# Self-Study: An Antibody Fv Against a Tetratricopeptide Repeat Protein

The target is a tetratricopeptide repeat protein from Streptomycetaceae. HC and LC are the antibody's heavy and light chains, each numbered sequentially.

Target sequence: MRDAEDIDVRGRLHTARELLAEGREREAAELVEYVLAHRTGLPAEDMAGSCGLSARLLALRGEQVRAGLLADLAVWLARSGTPGPCQARAFLDRAHTLHLLGDCEQALACLRTARELAPGHVPAPAPWEEPAQAS

Starting parent sequence: VH: EVQLQQSGAELVKPGASVKLSCTSSGFDFSYYFYQWVKQRPEEGLEWIGRIFPYLGLIKYDPKFQGKATITVDTSSNTAYLQLNSLTSEDTALYYCTRQTPRPDRPPYYWGQGTLVTVSA VL: DIQMTQSPASLSASVGETVTITCRASGNIYKQLSWFQQKQGKSPQLLVYSASNLADGVPSRFSGSGSGTQYSLKINSLQPEDFGTYYCQHDYYNPSTFGGGTKLEIK

Structure prediction before any mutation:
Amino acid sequence: MRDAEDIDVRGRLHTARELLAEGREREAAELVEYVLAHRTGLPAEDMAGSCGLSARLLALRGEQVRAGLLADLAVWLARSGTPGPCQARAFLDRAHTLHLLGDCEQALACLRTARELAPGHVPAPAPWEEPAQAS
Amino acid sequence: EVQLQQSGAELVKPGASVKLSCTSSGFDFSYYFYQWVKQRPEEGLEWIGRIFPYLGLIKYDPKFQGKATITVDTSSNTAYLQLNSLTSEDTALYYCTRQTPRPDRPPYYWGQGTLVTVSA
Amino acid sequence: DIQMTQSPASLSASVGETVTITCRASGNIYKQLSWFQQKQGKSPQLLVYSASNLADGVPSRFSGSGSGTQYSLKINSLQPEDFGTYYCQHDYYNPSTFGGGTKLEIK
Repeated sequence: MRDAEDIDVRGRLHTARELLAEGREREAAELVEYVLAHRTGLPAEDMAGSCGLSARLLALRGEQVRAGLLADLAVWLARSGTPGPCQARAFLDRAHTLHLLGDCEQALACLRTARELAPGHVPAPAPWEEPAQAS
Repeated sequence: EVQLQQSGAELVKPGASVKLSCTSSGFDFSYYFYQWVKQRPEEGLEWIGRIFPYLGLIKYDPKFQGKATITVDTSSNTAYLQLNSLTSEDTALYYCTRQTPRPDRPPYYWGQGTLVTVSA
Repeated sequence: DIQMTQSPASLSASVGETVTITCRASGNIYKQLSWFQQKQGKSPQLLVYSASNLADGVPSRFSGSGSGTQYSLKINSLQPEDFGTYYCQHDYYNPSTFGGGTKLEIK
């Protein structure tokens, strides 16, 4: 099993997340498919990110069961070591996936978990999220 | 309900190899963990390894590195366990299981087991 | 590797008694522990997952508890169908490992 050069893969994953944020779902999906096609030697953190983004894209396509399973796998892959931004991102991706699947209560629970894992690294509230509870 | 159907019993000679199969019913075969567990007569359960087919993620217990090879055929919803260089220590019942990809959930489904007997 | 030390190795009890089986992990497994029952000639069956959650269809006389490195399975009001071998398993670290088993025999 040979390690692939993964600097390009990480850049493509970042770009795919930006495309998804802009609503350019087809282009984001193509980049995620590229990342998964070149997954040999991919660090667990990047594999978790790829799975989380893939789950969100599957949910947007209506692939409910697969989306849920892949979002769960992202959390599984991110669990190694100490808590941190990788785990928080996996929970954020799961939150967005669950929201798209109509499970808003569990989506909010995942957002709370992400905030606990990486305070200050969680992005601005999603449009479907309630206003901050601290006010 | 998911069923895991394992291949039939094997009687093999020392030094040979054997390949066991485990066919899963239901949908989304590639999105679950498939695991193999060994049980020698009158002994406990030993975890061999698992695969997540969609990503080809494979892990083995170090004790089975080189002894066991786990593969899948996604077109037939089948997981395989190949055992090499068989000895009497490999005589055992081998189970396959299917587990969801969550760290807080155990194997949900078990196959019926395949008996491998290594005899001269 | 995490070792799972299960005790007792065997246990003899009468119908109606309450029994407890224990499992100790050599390191924190964060409640990623399951209990299985295996009857003679059958595949193992899940009883408890995540230390304390009963699997579907498992009678309420079974209960699991514990955290960190110490876990227990309790069977209240033992029934004849409860004899067999019980195993714990962790799945927090690679490799996943099983306890050595507890053979429960009815007096």

Structures and outcomes alike are computed: each effect comes from a model's predicted complex, and none has been tested in the laboratory.

## CDR-H1 and CDR-H3 on the target helices

Problem: Four HC edits are made together: Y to R at position 32, F to S at 33, Y to Q at 54 and Q to N at 99. Is binding to the target going down?

Solution: Yes, it is predicted to go down, by a large margin, so the parent sequence stands. In the parent, Y32 (CDR-H1) packs on target L69, F33 on L73 and W76, and Y54 (CDR-H2) on L70. The variant has no reliably predicted placement, so its new contacts cannot be read. A likely reason is that polar or charged side chains replace three aromatic rings facing a greasy surface. The edits are not separated.

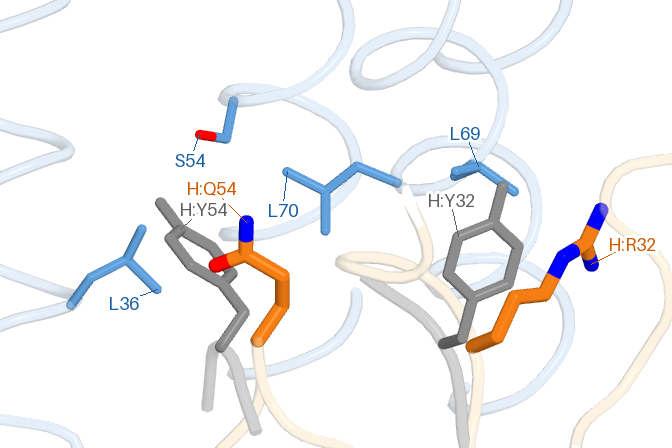
Old side chains are gray, new ones orange and target residues blue: HC Y to R at position 32 and Y to Q at 54, laid onto the earlier pose near target L69 and L70. The close-ups each come from a single predicted structure, whose polar contacts are dashed; some don't hold up in repeat predictions, and the text doesn't count them.

Problem: One HC edit, P to M at position 103. Is binding preserved, improved or reduced?

Solution: Reduced, and heavily, according to the prediction; the parent is kept. P103 sits in CDR-H3 and has no steady target contact in the parent, while the variant's pose is too uncertain to interpret. The contacts don't explain the loss. Perhaps the loop needs proline's rigidity, which methionine lacks.

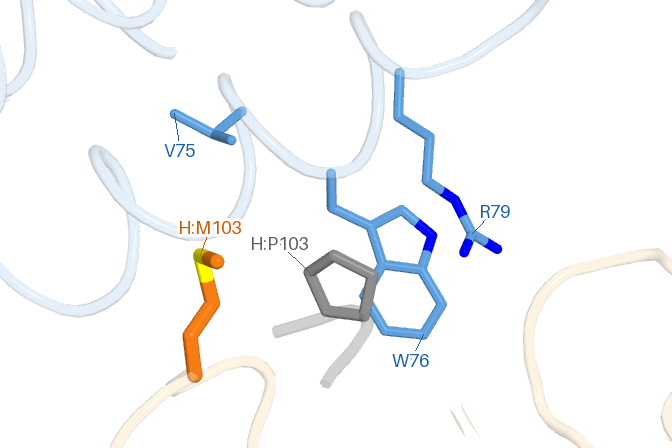
HC P to M at position 103, laid onto the earlier pose, with target V75, W76 and R79.

Problem: Four edits are combined: HC D to T at position 28, Y to V at 31 and R to P at 102, with LC I to V at 29. Can you tell whether they improve or worsen binding?

Solution: They are predicted to worsen it greatly, and none is carried forward. In the parent, D28 forms a salt bridge with target R66, Y31 packs on R66, L69 and L70, and R102 packs on D72 while sitting near the like-charged R94. LC I29 has no steady target contact. The variant yields no trustworthy pose. Losing the charge pairing at D28 may contribute, but the set cannot be untangled.

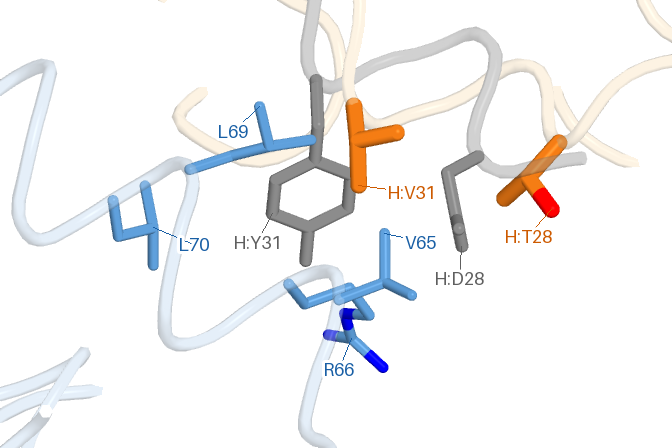
HC Y to V at position 31 and D to T at 28, with target V65, R66, L69 and L70.

## CDR-L3 beside target R79

Problem: One LC edit, D to E at position 91. What does it do to binding?

Solution: It is expected to weaken binding severely, so D91 stays. This CDR-L3 residue hydrogen-bonds to target R79 through its own backbone. Glutamate keeps the negative charge but is one carbon longer, and the model finds no dependable placement for the variant. The extra length may disturb a tight spot, though the parent's contacts do not show this directly.

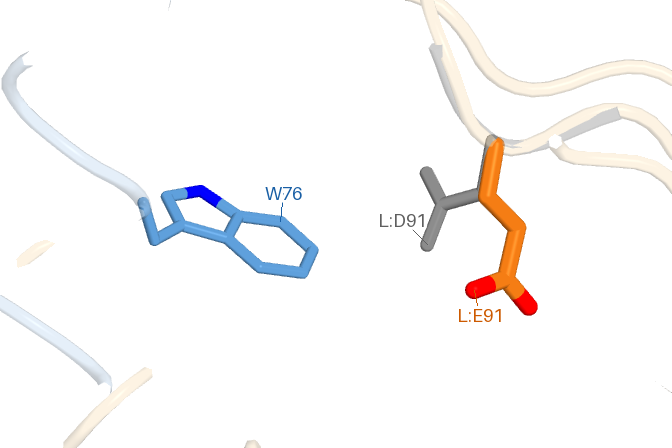
LC D to E at position 91, laid onto the earlier pose, with target W76.

## CDR-H1, CDR-H2 and CDR-H3 along the helix

Problem: You need a binder at least as good as the parent sequence. Does the variant with HC Y to L at position 31 clear that bar?

Solution: No, it is predicted to fall short, plainly though not drastically, and the parent is retained. Y31 packs on target R66, L69 and L70; L31 keeps R66 and L69 but loses L70. Nearby, the backbone hydrogen bond to R39 passes from L55 to Y54, which also packs on R39. Leucine is greasy but smaller and not aromatic, which probably explains the thinner packing.

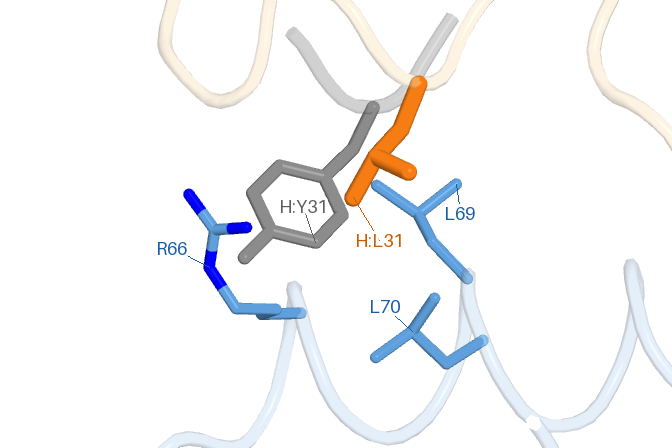
HC Y to L at position 31, with target R66, L69 and L70.

Problem: HC takes F to L at position 33, Y to D at 54 and L to F at 55, while LC takes Y to A at 92. True or false: this variant binds the target less tightly than the parent sequence does.

Solution: True; much weaker binding is predicted, and the parent remains. F33 packs on target L73 and W76, Y54 on L70, and L55 on R39, which its backbone also hydrogen-bonds. LC Y92 makes a backbone hydrogen bond to R79. With the edits, no confident arrangement emerges. Placing a charged aspartate where Y54 meets a leucine is one plausible cause, but blame cannot be assigned to a single edit.

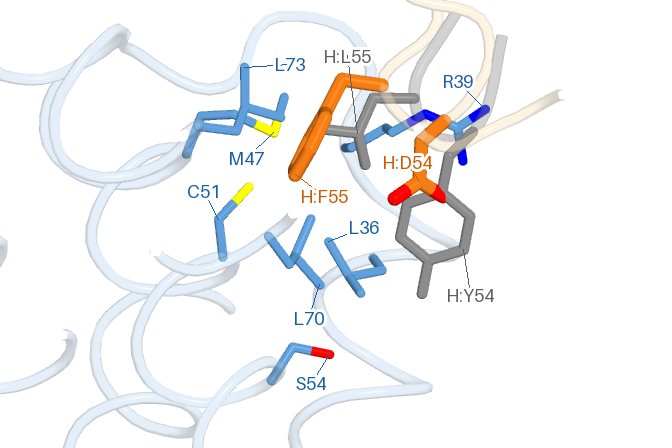
HC L to F at position 55 and Y to D at 54, laid onto the earlier pose near target R39, M47 and L70.

Problem: Four CDR-H3 edits arrive together in HC: P to V at position 101, R to K at 102, D to Y at 104 and P to I at 107. Is binding going down?

Solution: No, it is predicted to go up instead, by a clear step, and all four edits pass into the new parent sequence. V101 keeps the packing of P101 on target L69, D72 and L73. K102 forms a salt bridge with D72, where R102 only packed and lay near like-charged R94. Y104 gains a slight touch on F91 and R94; position 107 has no steady contact either way. Elsewhere, Y31 reaches V65 but leaves R66, D28 loses its salt bridge with R66, and Y32 no longer packs on L69. The new charge pairing at D72 may help, but the gain belongs to the set.

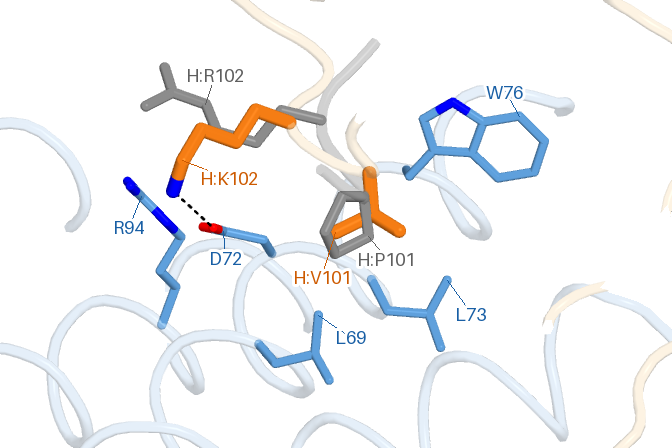
HC P to V at position 101 and R to K at 102, with target L69, D72, L73, W76 and R94.

## CDR-H2 and CDR-L3 at the two edges

Problem: Two edits join this parent: HC L to I at position 57 and LC Y to W at 92. Is binding preserved, improved or reduced?

Solution: Reduced, by a large predicted margin; neither edit is kept. L57 (CDR-H2) packs on target M47, and LC Y92 packs on S80 and G81. The variant's interface cannot be modelled with confidence. Tryptophan is bulkier than tyrosine and may crowd the small S80 and G81, but the pair leaves the cause open.

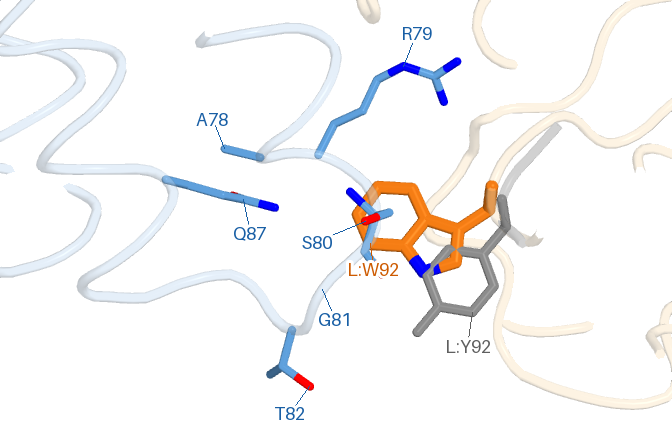
LC Y to W at position 92, laid onto the earlier pose, with target R79, S80, G81 and Q87.

Problem: HC is edited from L to Q at position 55 and from Y to K at 104. Can you tell whether this improves or worsens binding?

Solution: It worsens it, and strongly, in the prediction, so the parent is unchanged. L55 packs on target R39 and holds it with a backbone hydrogen bond; Y104 lightly touches F91 and R94. No convincing pose is found for the variant. Lysine would bring positive charge towards R94, a possible penalty, though either edit could be responsible.

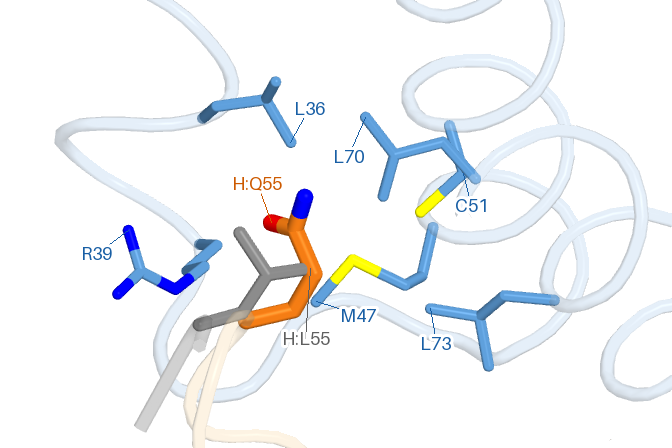
HC L to Q at position 55, with target R39, M47, C51, L70 and L73.

Problem: HC F to N at position 33 is paired with LC Y to R at 92. What does the pair do to binding?

Solution: It is predicted to weaken binding sharply, and the parent holds its place. F33 packs on target L73 and W76, while LC Y92 packs on S80 and G81. The model cannot place the variant securely. Small, polar asparagine is a poor substitute for an aromatic ring against leucine and tryptophan, which may matter here, but the arginine edit is not tested apart from it.

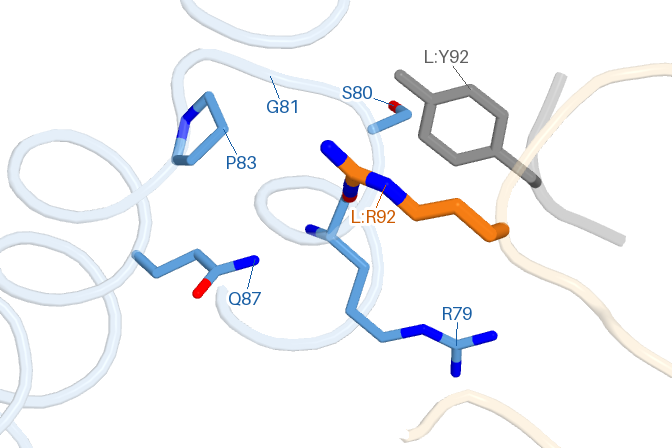
LC Y to R at position 92, with target R79, S80, G81, P83 and Q87.

Problem: You again need a binder at least as good as the parent sequence. HC carries Y to F at position 31, F to M at 33 and L to F at 55; LC carries D to E at 91. Does the variant clear that bar?

Solution: No, it is expected to fall far short, and the edits are dropped. Y31 packs on target V65 and L69, F33 on L73 and W76, and L55 on R39, while LC D91 lightly touches W76 and R79. The new contacts are unresolved. D to E at 91 was also heavily unfavorable alone in the earlier parent, so it may weigh here, but this group cannot prove it.

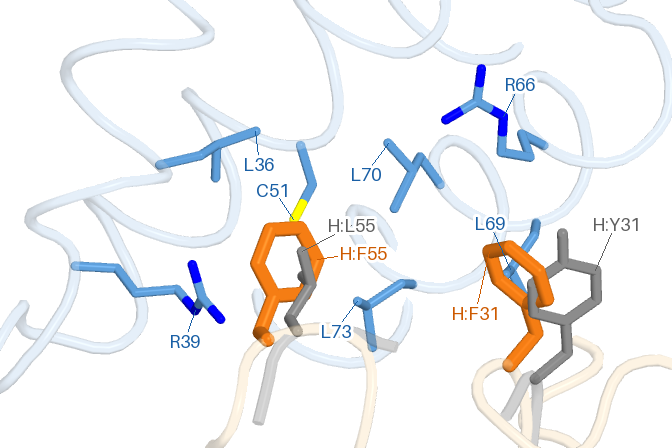
HC L to F at position 55 and Y to F at 31, laid onto the earlier pose near target R39, R66, L69 and L70.

Problem: A single HC edit, L to V at position 55. True or false: the variant binds the target less tightly than the parent sequence does.

Solution: True; it is predicted to bind far less tightly, and L55 is retained. V55 keeps the backbone hydrogen bond to target R39 but packs on M47 instead of R39. The whole pose shifts: Y31 moves from V65 to R66 and L70, D28 regains its salt bridge with R66, and F52 and Y54 lose their packing on L69 and R66. Valine's shorter side chain probably cannot fill leucine's place, even with the hydrogen bond intact.

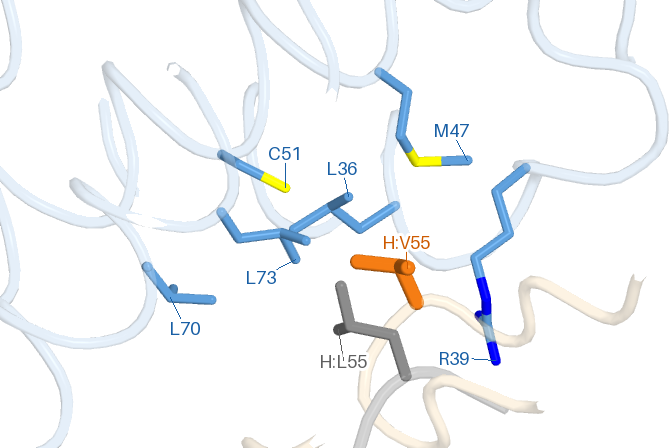
HC L to V at position 55, with target R39, M47, C51, L70 and L73.

## CDR-H3 support and the light-chain edge

Problem: One HC edit, Y to E at position 108. Is binding going down?

Solution: No, the prediction has it going up, by a clear step, and E108 enters the parent sequence. This CDR-H3 position has no steady target contact before or after. Elsewhere, HC P103 now packs on target R94 and LC Y92 hydrogen-bonds to Q87, while LC Q32 loses its contacts with R79 and Y92 its packing on S80. Any benefit must be indirect, and these mixed changes do not explain it.

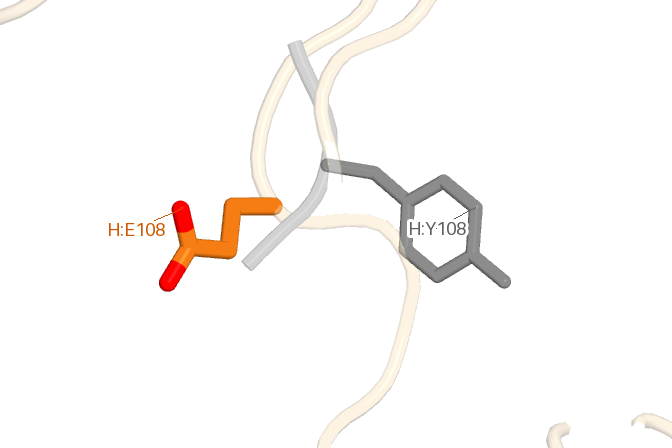
HC Y to E at position 108, with no target residue close enough to be drawn.

Problem: Two LC edits, Q to K at position 32 and N to D at 94. Is binding preserved, improved or reduced?

Solution: Improved, plainly, by the model's estimate; both edits are carried forward. D94 (CDR-L3) forms a salt bridge with target R79, where N94 only brushed W76, and D91 gains a salt bridge with R79 too. K32 (CDR-L1) still just grazes R79. On the debit side, HC R50 now lies near like-charged R79, and Y92 loses its hydrogen bond to Q87. Negative charge facing an arginine is the likeliest help, though the edits are not tested separately.

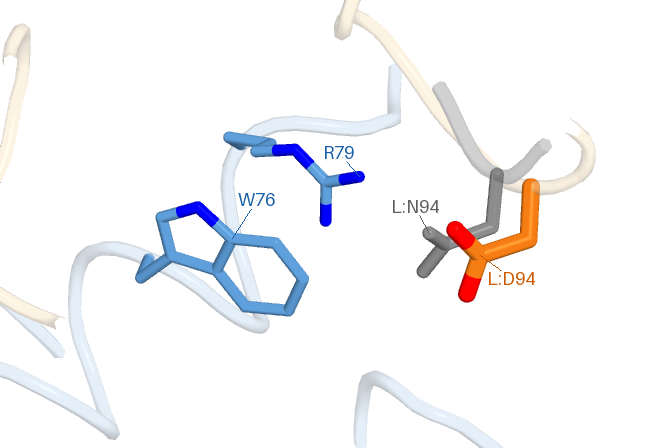
LC N to D at position 94, with target W76 and R79.

Problem: HC takes I to L at position 58 and R to K at 105. Can you tell whether this improves or worsens binding?

Solution: Neither; it looks neutral in the prediction, and the parent sequence stays. Position 58 (CDR-H2) and position 105 (CDR-H3) have no steady target contact before or after. Both edits also preserve character, greasy for greasy and positive for positive, which fits the level result.

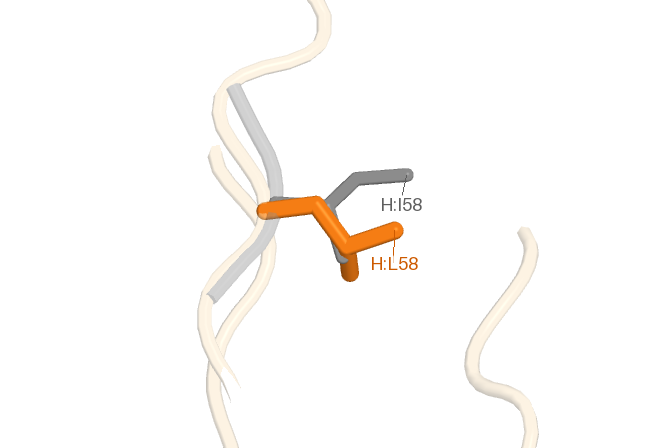
HC I to L at position 58, with no target residue close enough to be drawn.

The best design overall is therefore the parent sequence carrying HC V101, K102, Y104, I107 and E108 with LC K32 and D94. It is predicted to be far better than the start.

Final sequence: VH: EVQLQQSGAELVKPGASVKLSCTSSGFDFSYYFYQWVKQRPEEGLEWIGRIFPYLGLIKYDPKFQGKATITVDTSSNTAYLQLNSLTSEDTALYYCTRQTVKPYRPIEYWGQGTLVTVSA VL: DIQMTQSPASLSASVGETVTITCRASGNIYKKLSWFQQKQGKSPQLLVYSASNLADGVPSRFSGSGSGTQYSLKINSLQPEDFGTYYCQHDYYDPSTFGGGTKLEIK

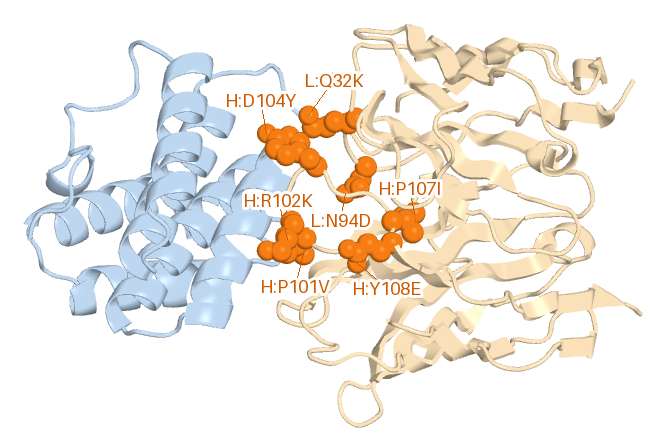
The whole final complex, with the target pale blue, the binder pale orange and the side chains that differ from the start as orange spheres.

## What this target wants from a binder

The predictions favor a greasy, largely aromatic HC surface against the target helices. Y31 on V65 and L69 is the best supported: leucine alone is worse there, and valine and phenylalanine appear only in failing groups. F33 on L73 and W76, and Y54 on R66, L69 and L70, also look worth keeping, though their replacements were always tested in company.

At HC 55, favor leucine. Valine alone fails badly, and glutamine and phenylalanine fail within groups, so the backbone hydrogen bond to R39 is not enough by itself.

Match charge to charge. K102 pairs with target D72, and LC D91 and D94 pair with R79. Keep aspartate at LC 91, since glutamate fails even alone. LC Y92 is best left as it is, with the caution that alanine, tryptophan and arginine were never tried there singly.

Residues off the interface still count. P103 to M fails alone and Y108 to E helps alone, though neither starting residue steadily touches the target. Avoid polar replacements in the aromatic patch, and don't assume that a similar side chain is a safe one.